# Substitutions in a nanobody against a DUF2218 protein

The target is a DUF2218 domain-containing protein from Pseudomonadota.

Target sequence: MLQSHTMIATPTASRYITRLCKHWGHRFHVDFDEQQGFIDFGDAQCRLAATATTLGITLISDNEASAELETVVEEHLLRFVPAGEHLAFAWQRTPAEAGGDAP

Starting nanobody, numbered sequentially: QVQLVESGGGSVQAGGSLRLSCAASGNVSSIRVMGWFRQGPGKEREGVASITIRDGKTYYTDSVKGRFTISQDNAKNTIYLQMNSLKPEDTAMYFCAGLDVPIAGSLKPRNYEYWGRGTQVTVSS

In silico complex, binder last:
Amino acid sequence: MLQSHTMIATPTASRYITRLCKHWGHRFHVDFDEQQGFIDFGDAQCRLAATATTLGITLISDNEASAELETVVEEHLLRFVPAGEHLAFAWQRTPAEAGGDAP
Amino acid sequence: QVQLVESGGGSVQAGGSLRLSCAASGNVSSIRVMGWFRQGPGKEREGVASITIRDGKTYYTDSVKGRFTISQDNAKNTIYLQMNSLKPEDTAMYFCAGLDVPIAGSLKPRNYEYWGRGTQVTVSS
């Protein structure tokens, strides 16, 4: 398993969380509010966290799927970006433990 | 917007073969996984096979392994299901489906966003 994380400068992080979680909520288990989001794809997960000025995104997936999942999330978010705004993605990958309840 | 159109269904004797096709059109670049599903009389819709578009990895439900082969032709935005050694139990409406997230091996109908209308496969003994 691999963890990918990016911190994106944006004043509208809550809107991105809401749009993304509603998009996938018909097909996957999601849980979100204005400040946090969670999407369970099964073999992969996406967590989102908002501050007033940032959107944090954390992906957990198989190592081979991580780059494609990053691209999928980027493409979905870029659909919501108004003219004159930009999202800058800088993914950092670190090892993650495979799913388990407790140490 | 994605449209999926299945073809190739029909009637065949047990032991026979059929090849299903599914052509995708519209926003096909959003599709990351495609799959075949089926629904027999009085049964729930079940996953048959799926293929990850980017790397071509394939997955099958146990009851079709060794008999069915999913494949893709990305130049035509089309997937296929070659069905060999057909059994009466394979009788079902077969559906093509598409998914916008690269979930390896997904055979859960709920996960799929795009669906075709289906093509009937009938296998007589």

Every structure and every effect on binding described here comes from computation, not experiment.

## S30R, R32E and D100E

In the binder's CDR1, Ser30 grazes target Arg79, while Arg32 forms salt bridges with target Glu68 and Glu75 and rests on Val72. In CDR3, Asp100 hydrogen-bonds to target His23, Trp24 and His76 and pairs with Arg27.

Computed binding goes down sharply, and no reliable pose emerges. Glutamate at 32 may be repelled by the target's glutamates.

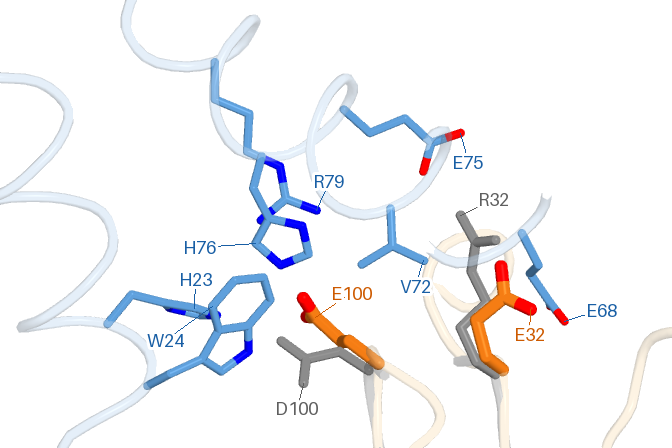
D100E and R32E overlaid on the earlier pose near target His23, Trp24, Glu68 and Glu75, with old side chains gray, new ones orange and target residues blue. Throughout, dashed lines are the polar contacts of just the one model drawn; the text counts only contacts that most of the models share.

## L99A, V101M and N111W

Binder Leu99 brushes target Arg27 and Phe28, and Val101 sits against target Trp24, Phe28 and Phe41. Binder Asn111 touches target Phe28 and hydrogen-bonds to the Arg27 backbone.

Computed binding falls far below that of the start. The pose is uncertain, but the larger side chains may crowd this aromatic patch.

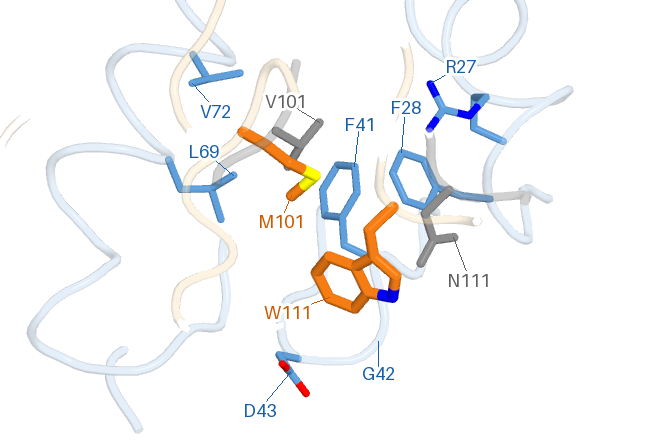
V101M and N111W near target Arg27, Phe28 and Phe41.

## D100N, R110F and N111W

Binder Asp100, Arg110 and Asn111 all contact target Arg27, with Arg110 lying against it.

Computed binding drops steeply, leaving no trustworthy pose. Asparagine resembles aspartate in shape but cannot form its salt bridge, which may contribute.

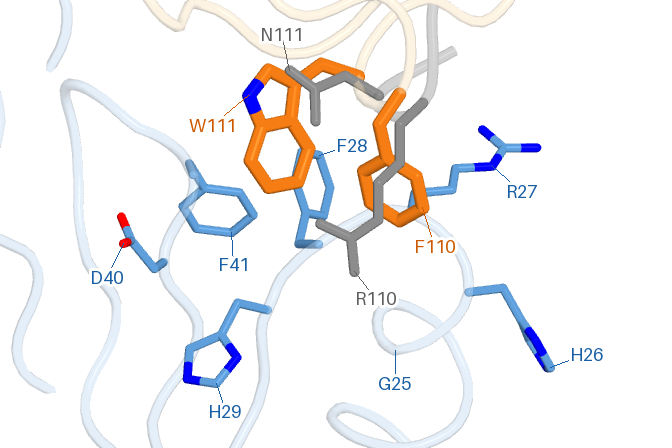
N111W and R110F near target Arg27 and Phe28.

## D100M and R110Q

This variant replaces the binder's hydrogen-bonding Asp100 and its Arg110, both neighbors of target Arg27.

Computed binding goes down a long way, and the binder cannot be placed confidently. Methionine probably cannot satisfy the polar groups around position 100.

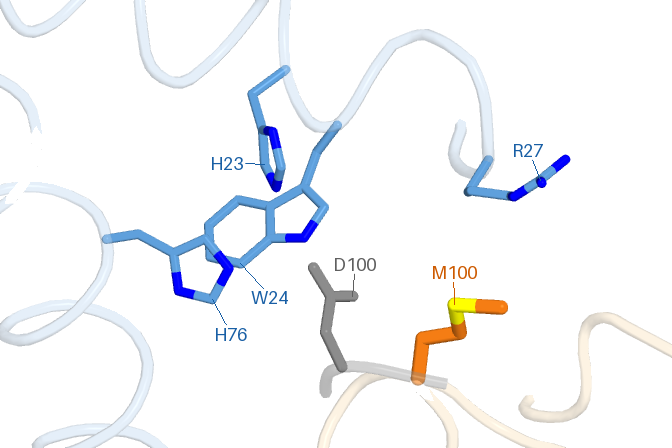
D100M among target His23, Trp24, Arg27 and His76.

## K57L and P102L

Binder Lys57, in CDR2, forms a salt bridge with target Glu64. Pro102, in CDR3, lies against Glu68 and Leu69 on a target helix.

The result is a large fall in computed binding, with no dependable pose. Losing either the charge pair or proline's rigidity could be responsible.

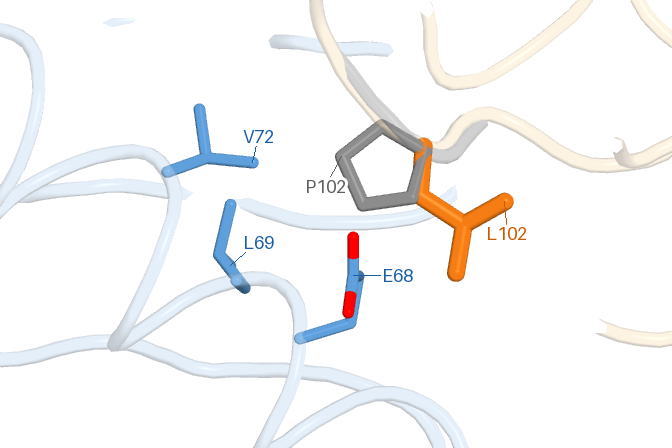
P102L beside target Glu68, Leu69 and Val72.

## R54K, D100Y and V101L

Binder Arg54, in CDR2, pairs with target Glu68, while binder Asp100 and Val101 occupy the polar site and aromatic patch.

Computed binding goes down heavily. The pose is unresolved, though tyrosine may be too bulky for aspartate's place.

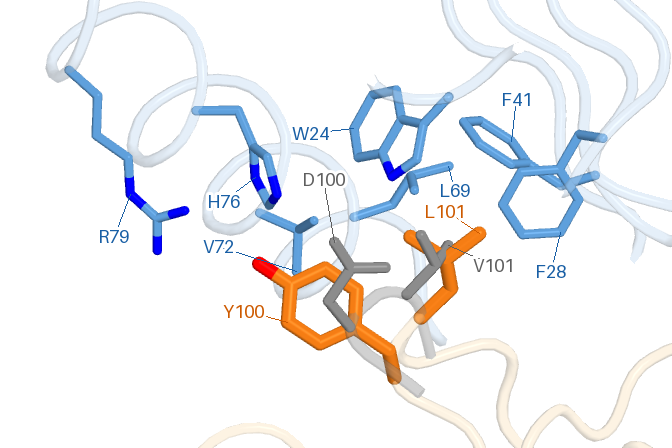
D100Y and V101L near target Trp24, Phe28, Phe41 and His76.

## D100V, R110H and N111G

Binder Asp100, Arg110 and Asn111 meet target Arg27 through charge, packing and a hydrogen bond, respectively.

Computed binding plunges, and no convincing complex forms. Valine and glycine lack side-chain hydrogen bonding, a plausible cost.

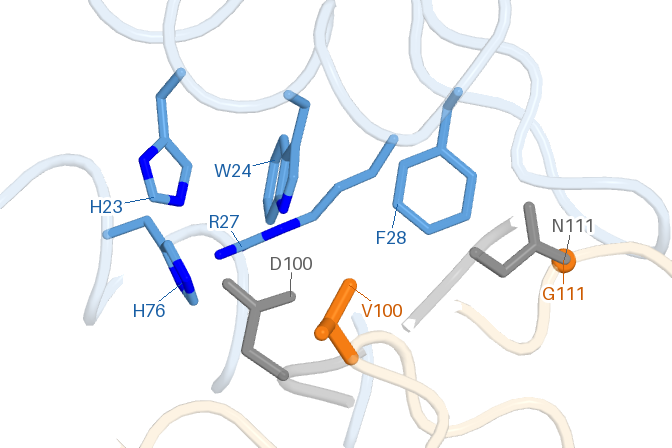
D100V and N111G near target Trp24, Arg27 and Phe28.

## L99N and Y112F

In CDR3, Leu99 and Tyr112 only skim target Arg27, and Leu99 also skims target Phe28.

Computed binding goes down. The new Asn99 hydrogen-bonds to target Arg27, but binder Asp100 loses its bond to target His23, suggesting that the added contact comes at a neighbor's expense.

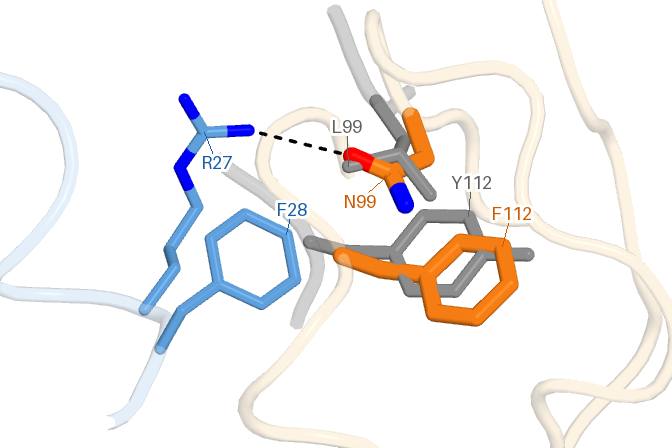
L99N and Y112F beside target Arg27 and Phe28.

## R32S, P102N and Y112R

Binder Arg32 and Pro102 engage the target helix around Glu68, and binder Tyr112 lightly touches target Arg27.

A steep decline in computed binding follows, without a reliable pose. Serine may be too short to reach the glutamates, and the new arginine may repel Arg27.

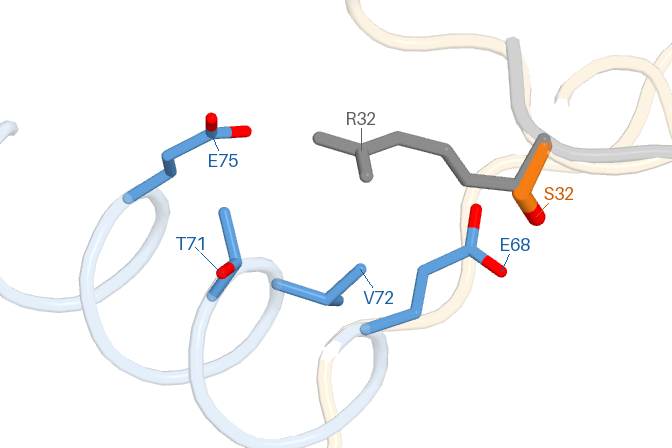
R32S overlaid on the earlier pose near target Glu68, Val72 and Glu75.

## I103T, G105E and N111F

In CDR3, Ile103 rests on target Phe28 and Phe41, Gly105 has no lasting contact, and Asn111 meets target Arg27 and Phe28.

Computed binding goes up, making this the best design so far. Thr103 hydrogen-bonds to target Asp43 and the Phe41 backbone, and Glu105 touches target Gly42. Phe111 lies against target Phe28 and Phe41 while its backbone bonds to Arg27. Phenylalanine plausibly takes over the aromatic patch as threonine adds polar contacts. All three substitutions carry forward.

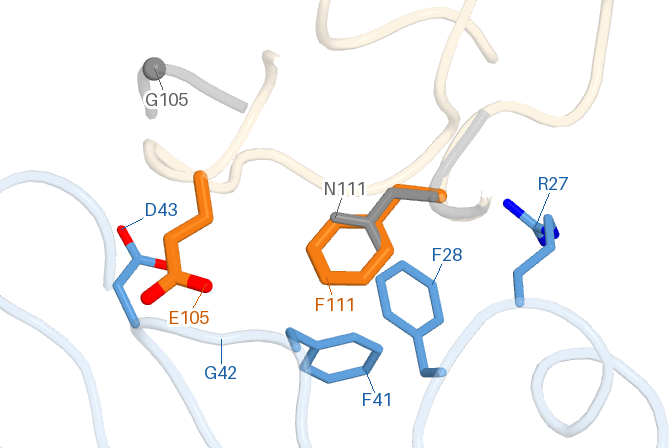
N111F and G105E near target Phe28, Phe41 and Gly42.

## V101I and A104K

Binder Val101 contacts the aromatic patch, and the backbone of binder Ala104 hydrogen-bonds to target Asp43.

Computed binding rises, and both substitutions are kept. Ile101 touches the same aromatics. Lys104 retains the backbone bond, leans on Asp43 and forms a salt bridge with target Asp62. That charge pair may explain the gain, even though binder Arg32 loses target Val72 and Glu75.

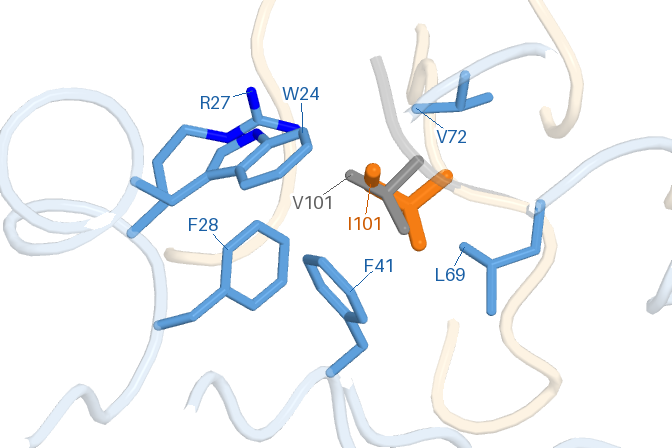
V101I among target Trp24, Phe28 and Phe41.

## R32H, I101V and F111R

Binder Arg32 now pairs only with target Glu68. Binder Ile101 and Phe111 share the aromatic patch, with Phe111 also reaching target Arg27 and Gly42.

Computed binding goes up, and this variant becomes the best design so far. His32 hydrogen-bonds to target Glu68 and Glu75 and touches Val72. The restored Val101 meets target Phe28, Phe41 and Val72. Arg111 keeps its backbone bond to target Arg27, adds a bond to that residue's backbone and rests on Phe28.

Binder Asp100 also regains bonds to target His23 and Trp24, and Leu99 settles against target Phe28. The richer hydrogen bonding probably outweighs some lost packing.

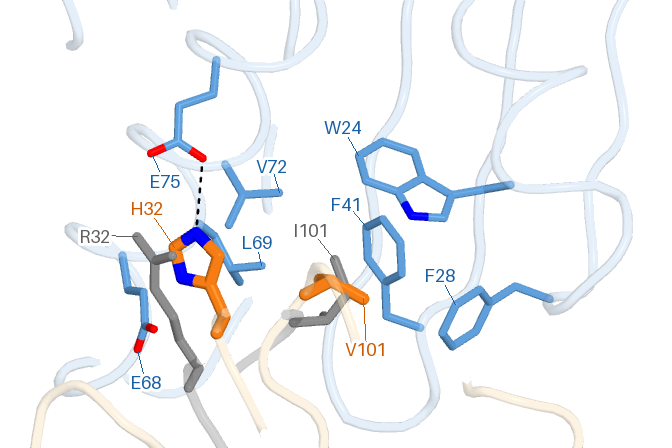
I101V and R32H near target Phe28, Glu68, Val72 and Glu75.

## D100N and Y112D

Binder Asp100 holds its polar network, including the salt bridge to target Arg27, which binder Tyr112 just brushes.

Computed binding falls far below that of the best design so far, and the pose is uncertain. Neutralizing position 100 is a plausible cause, but Y112D may also contribute.

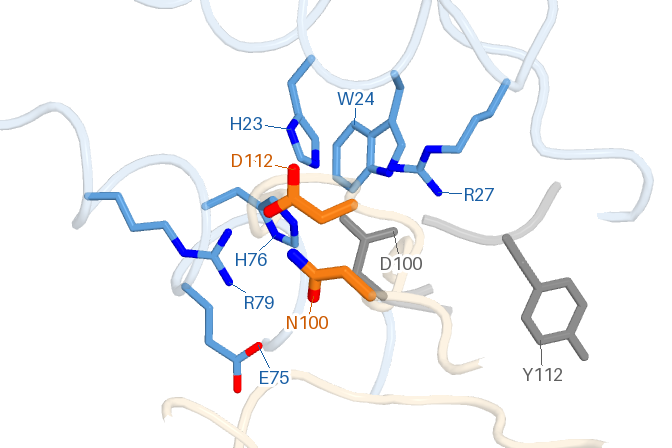
D100N and Y112D overlaid on the earlier pose near target His23, Arg27 and His76.

## S30T, D100E and R111L

Binder Ser30 grazes target Glu75 and Arg79, while binder Asp100 and Arg111 both grip target Arg27.

Computed binding goes down sharply. Thr30 changes little. Glu100 keeps the target histidines but loses Trp24 and pairs with Arg79 instead of Arg27. Leu111 touches target Arg27 and Phe28 without hydrogen bonds. Glutamate's extra length seems to misplace the charge, though its effect is not isolated.

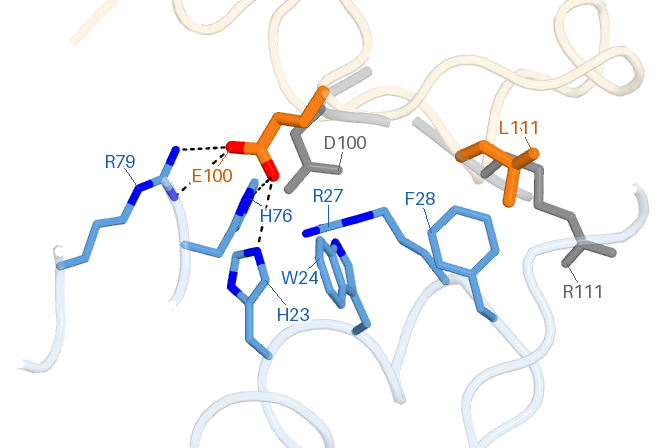
D100E and R111L near target Arg27, Phe28, His76 and Arg79.

## L99M, T103N and E113Q

In CDR3, Leu99 touches target Phe28, Thr103 bonds to target Phe41 and Asp43, and Glu113 forms a salt bridge with target Arg27.

Computed binding declines. Asn103 preserves the hydrogen bonds, but Met99 makes no stable contact and Gln113 trades the salt bridge for a hydrogen bond, so these two are the likelier causes.

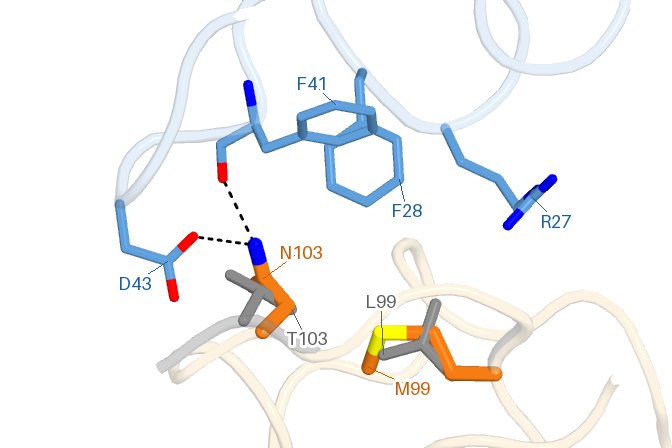
T103N and L99M near target Phe28, Phe41 and Asp43.

## P102L, K104E and Y112W

In CDR3, Pro102 rests on target Glu68 and Leu69, Lys104 engages target Asp43 and Asp62, and Tyr112 skims target Arg27.

Computed binding drops greatly, with no credible pose. Glutamate would probably be repelled by the aspartates, and removing proline may loosen the loop.

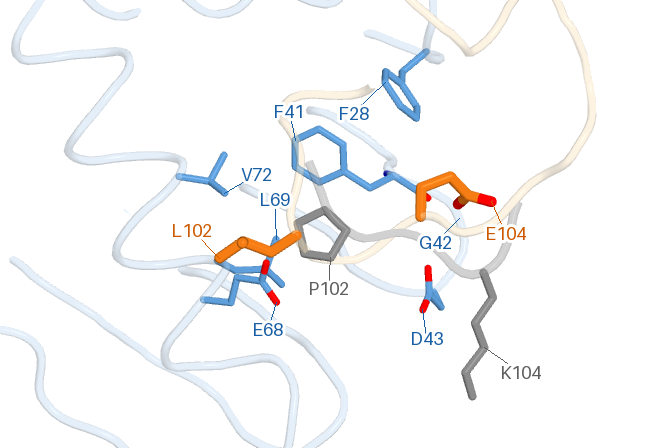
K104E and P102L overlaid on the earlier pose near target Asp43, Glu68 and Leu69.

## S30D and Y112D

Binder Ser30 makes only glancing contact with target Glu75 and Arg79, as binder Tyr112 does with target Arg27.

Computed binding goes down steeply. Asp30 gains a salt bridge to target Arg79, but Asp112 has no steady partner and binder Arg111 loses target Arg27 and Phe28. Tyrosine may help hold the loop in shape.

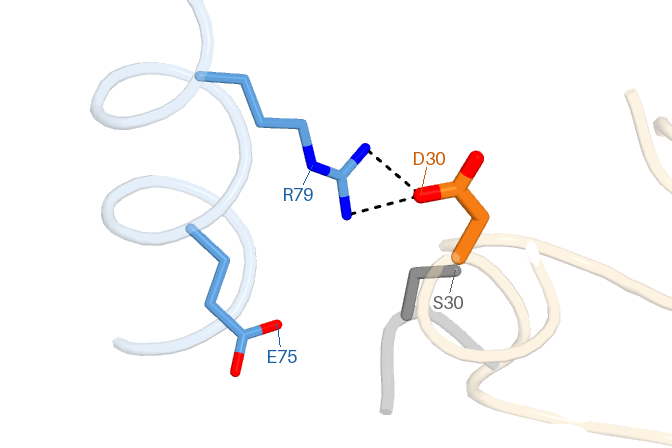
S30D beside target Glu75 and Arg79.

## D100E and R110N

Binder Asp100 sits among target His23, Trp24, Arg27 and His76, while binder Arg110 now hardly reaches Arg27.

Computed binding suffers a large drop, and the pose is unresolved. With Arg110 so peripheral, the longer acid at 100 is the likelier cause.

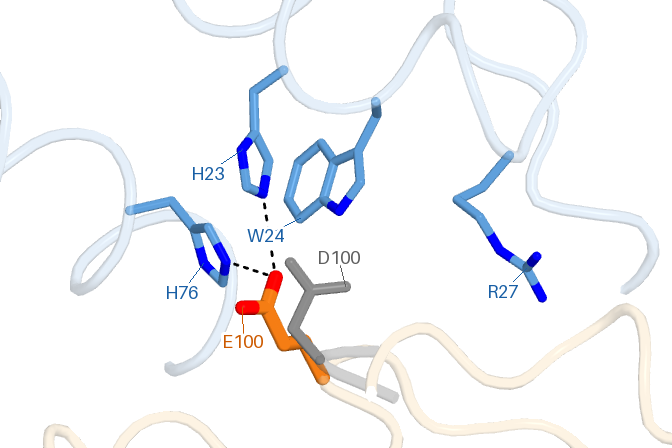
D100E among target His23, Trp24, Arg27 and His76.

## The final design and what the target favors

The best design overall carries R32H, I103T, A104K, G105E and N111R. Its computed binding is far above that of the start, and its interface is confidently predicted.

Final sequence: QVQLVESGGGSVQAGGSLRLSCAASGNVSSIHVMGWFRQGPGKEREGVASITIRDGKTYYTDSVKGRFTISQDNAKNTIYLQMNSLKPEDTAMYFCAGLDVPTKESLKPRRYEYWGRGTQVTVSS

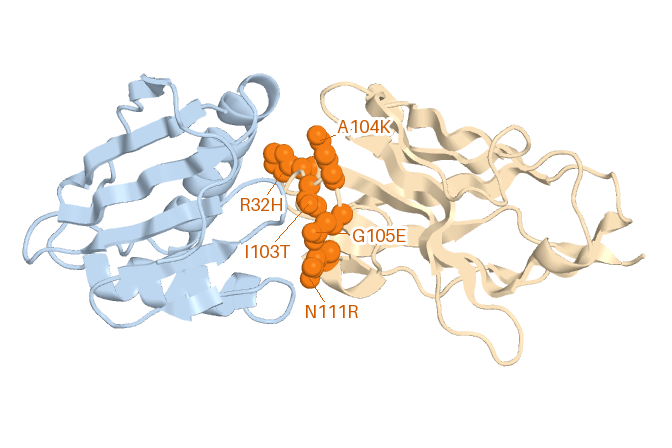
The final complex, with the target pale blue, the binder pale orange and side chains that differ from the start as orange spheres.

Because substitutions come in groups, preferences at single positions are inferences. The predictions favor an interface led by CDR3, with a short acid, Asp100, among target His23, Trp24, Arg27 and His76. Every variant replacing it loses heavily. Nonpolar Leu99, Val101 and Pro102 on the binder cover the aromatic patch and adjacent helix.

Around this core, the predictions favor a small hydrogen-bonding residue at 103 and lysine at 104, facing target Asp43 and Asp62. They also favor histidine at 32 for target Glu68 and Glu75, and binder Arg111 and Glu113 for target Arg27. They argue against lengthening or neutralizing Asp100, replacing Pro102 or Tyr112, and placing acids at 32 or 104, where the target is already negative.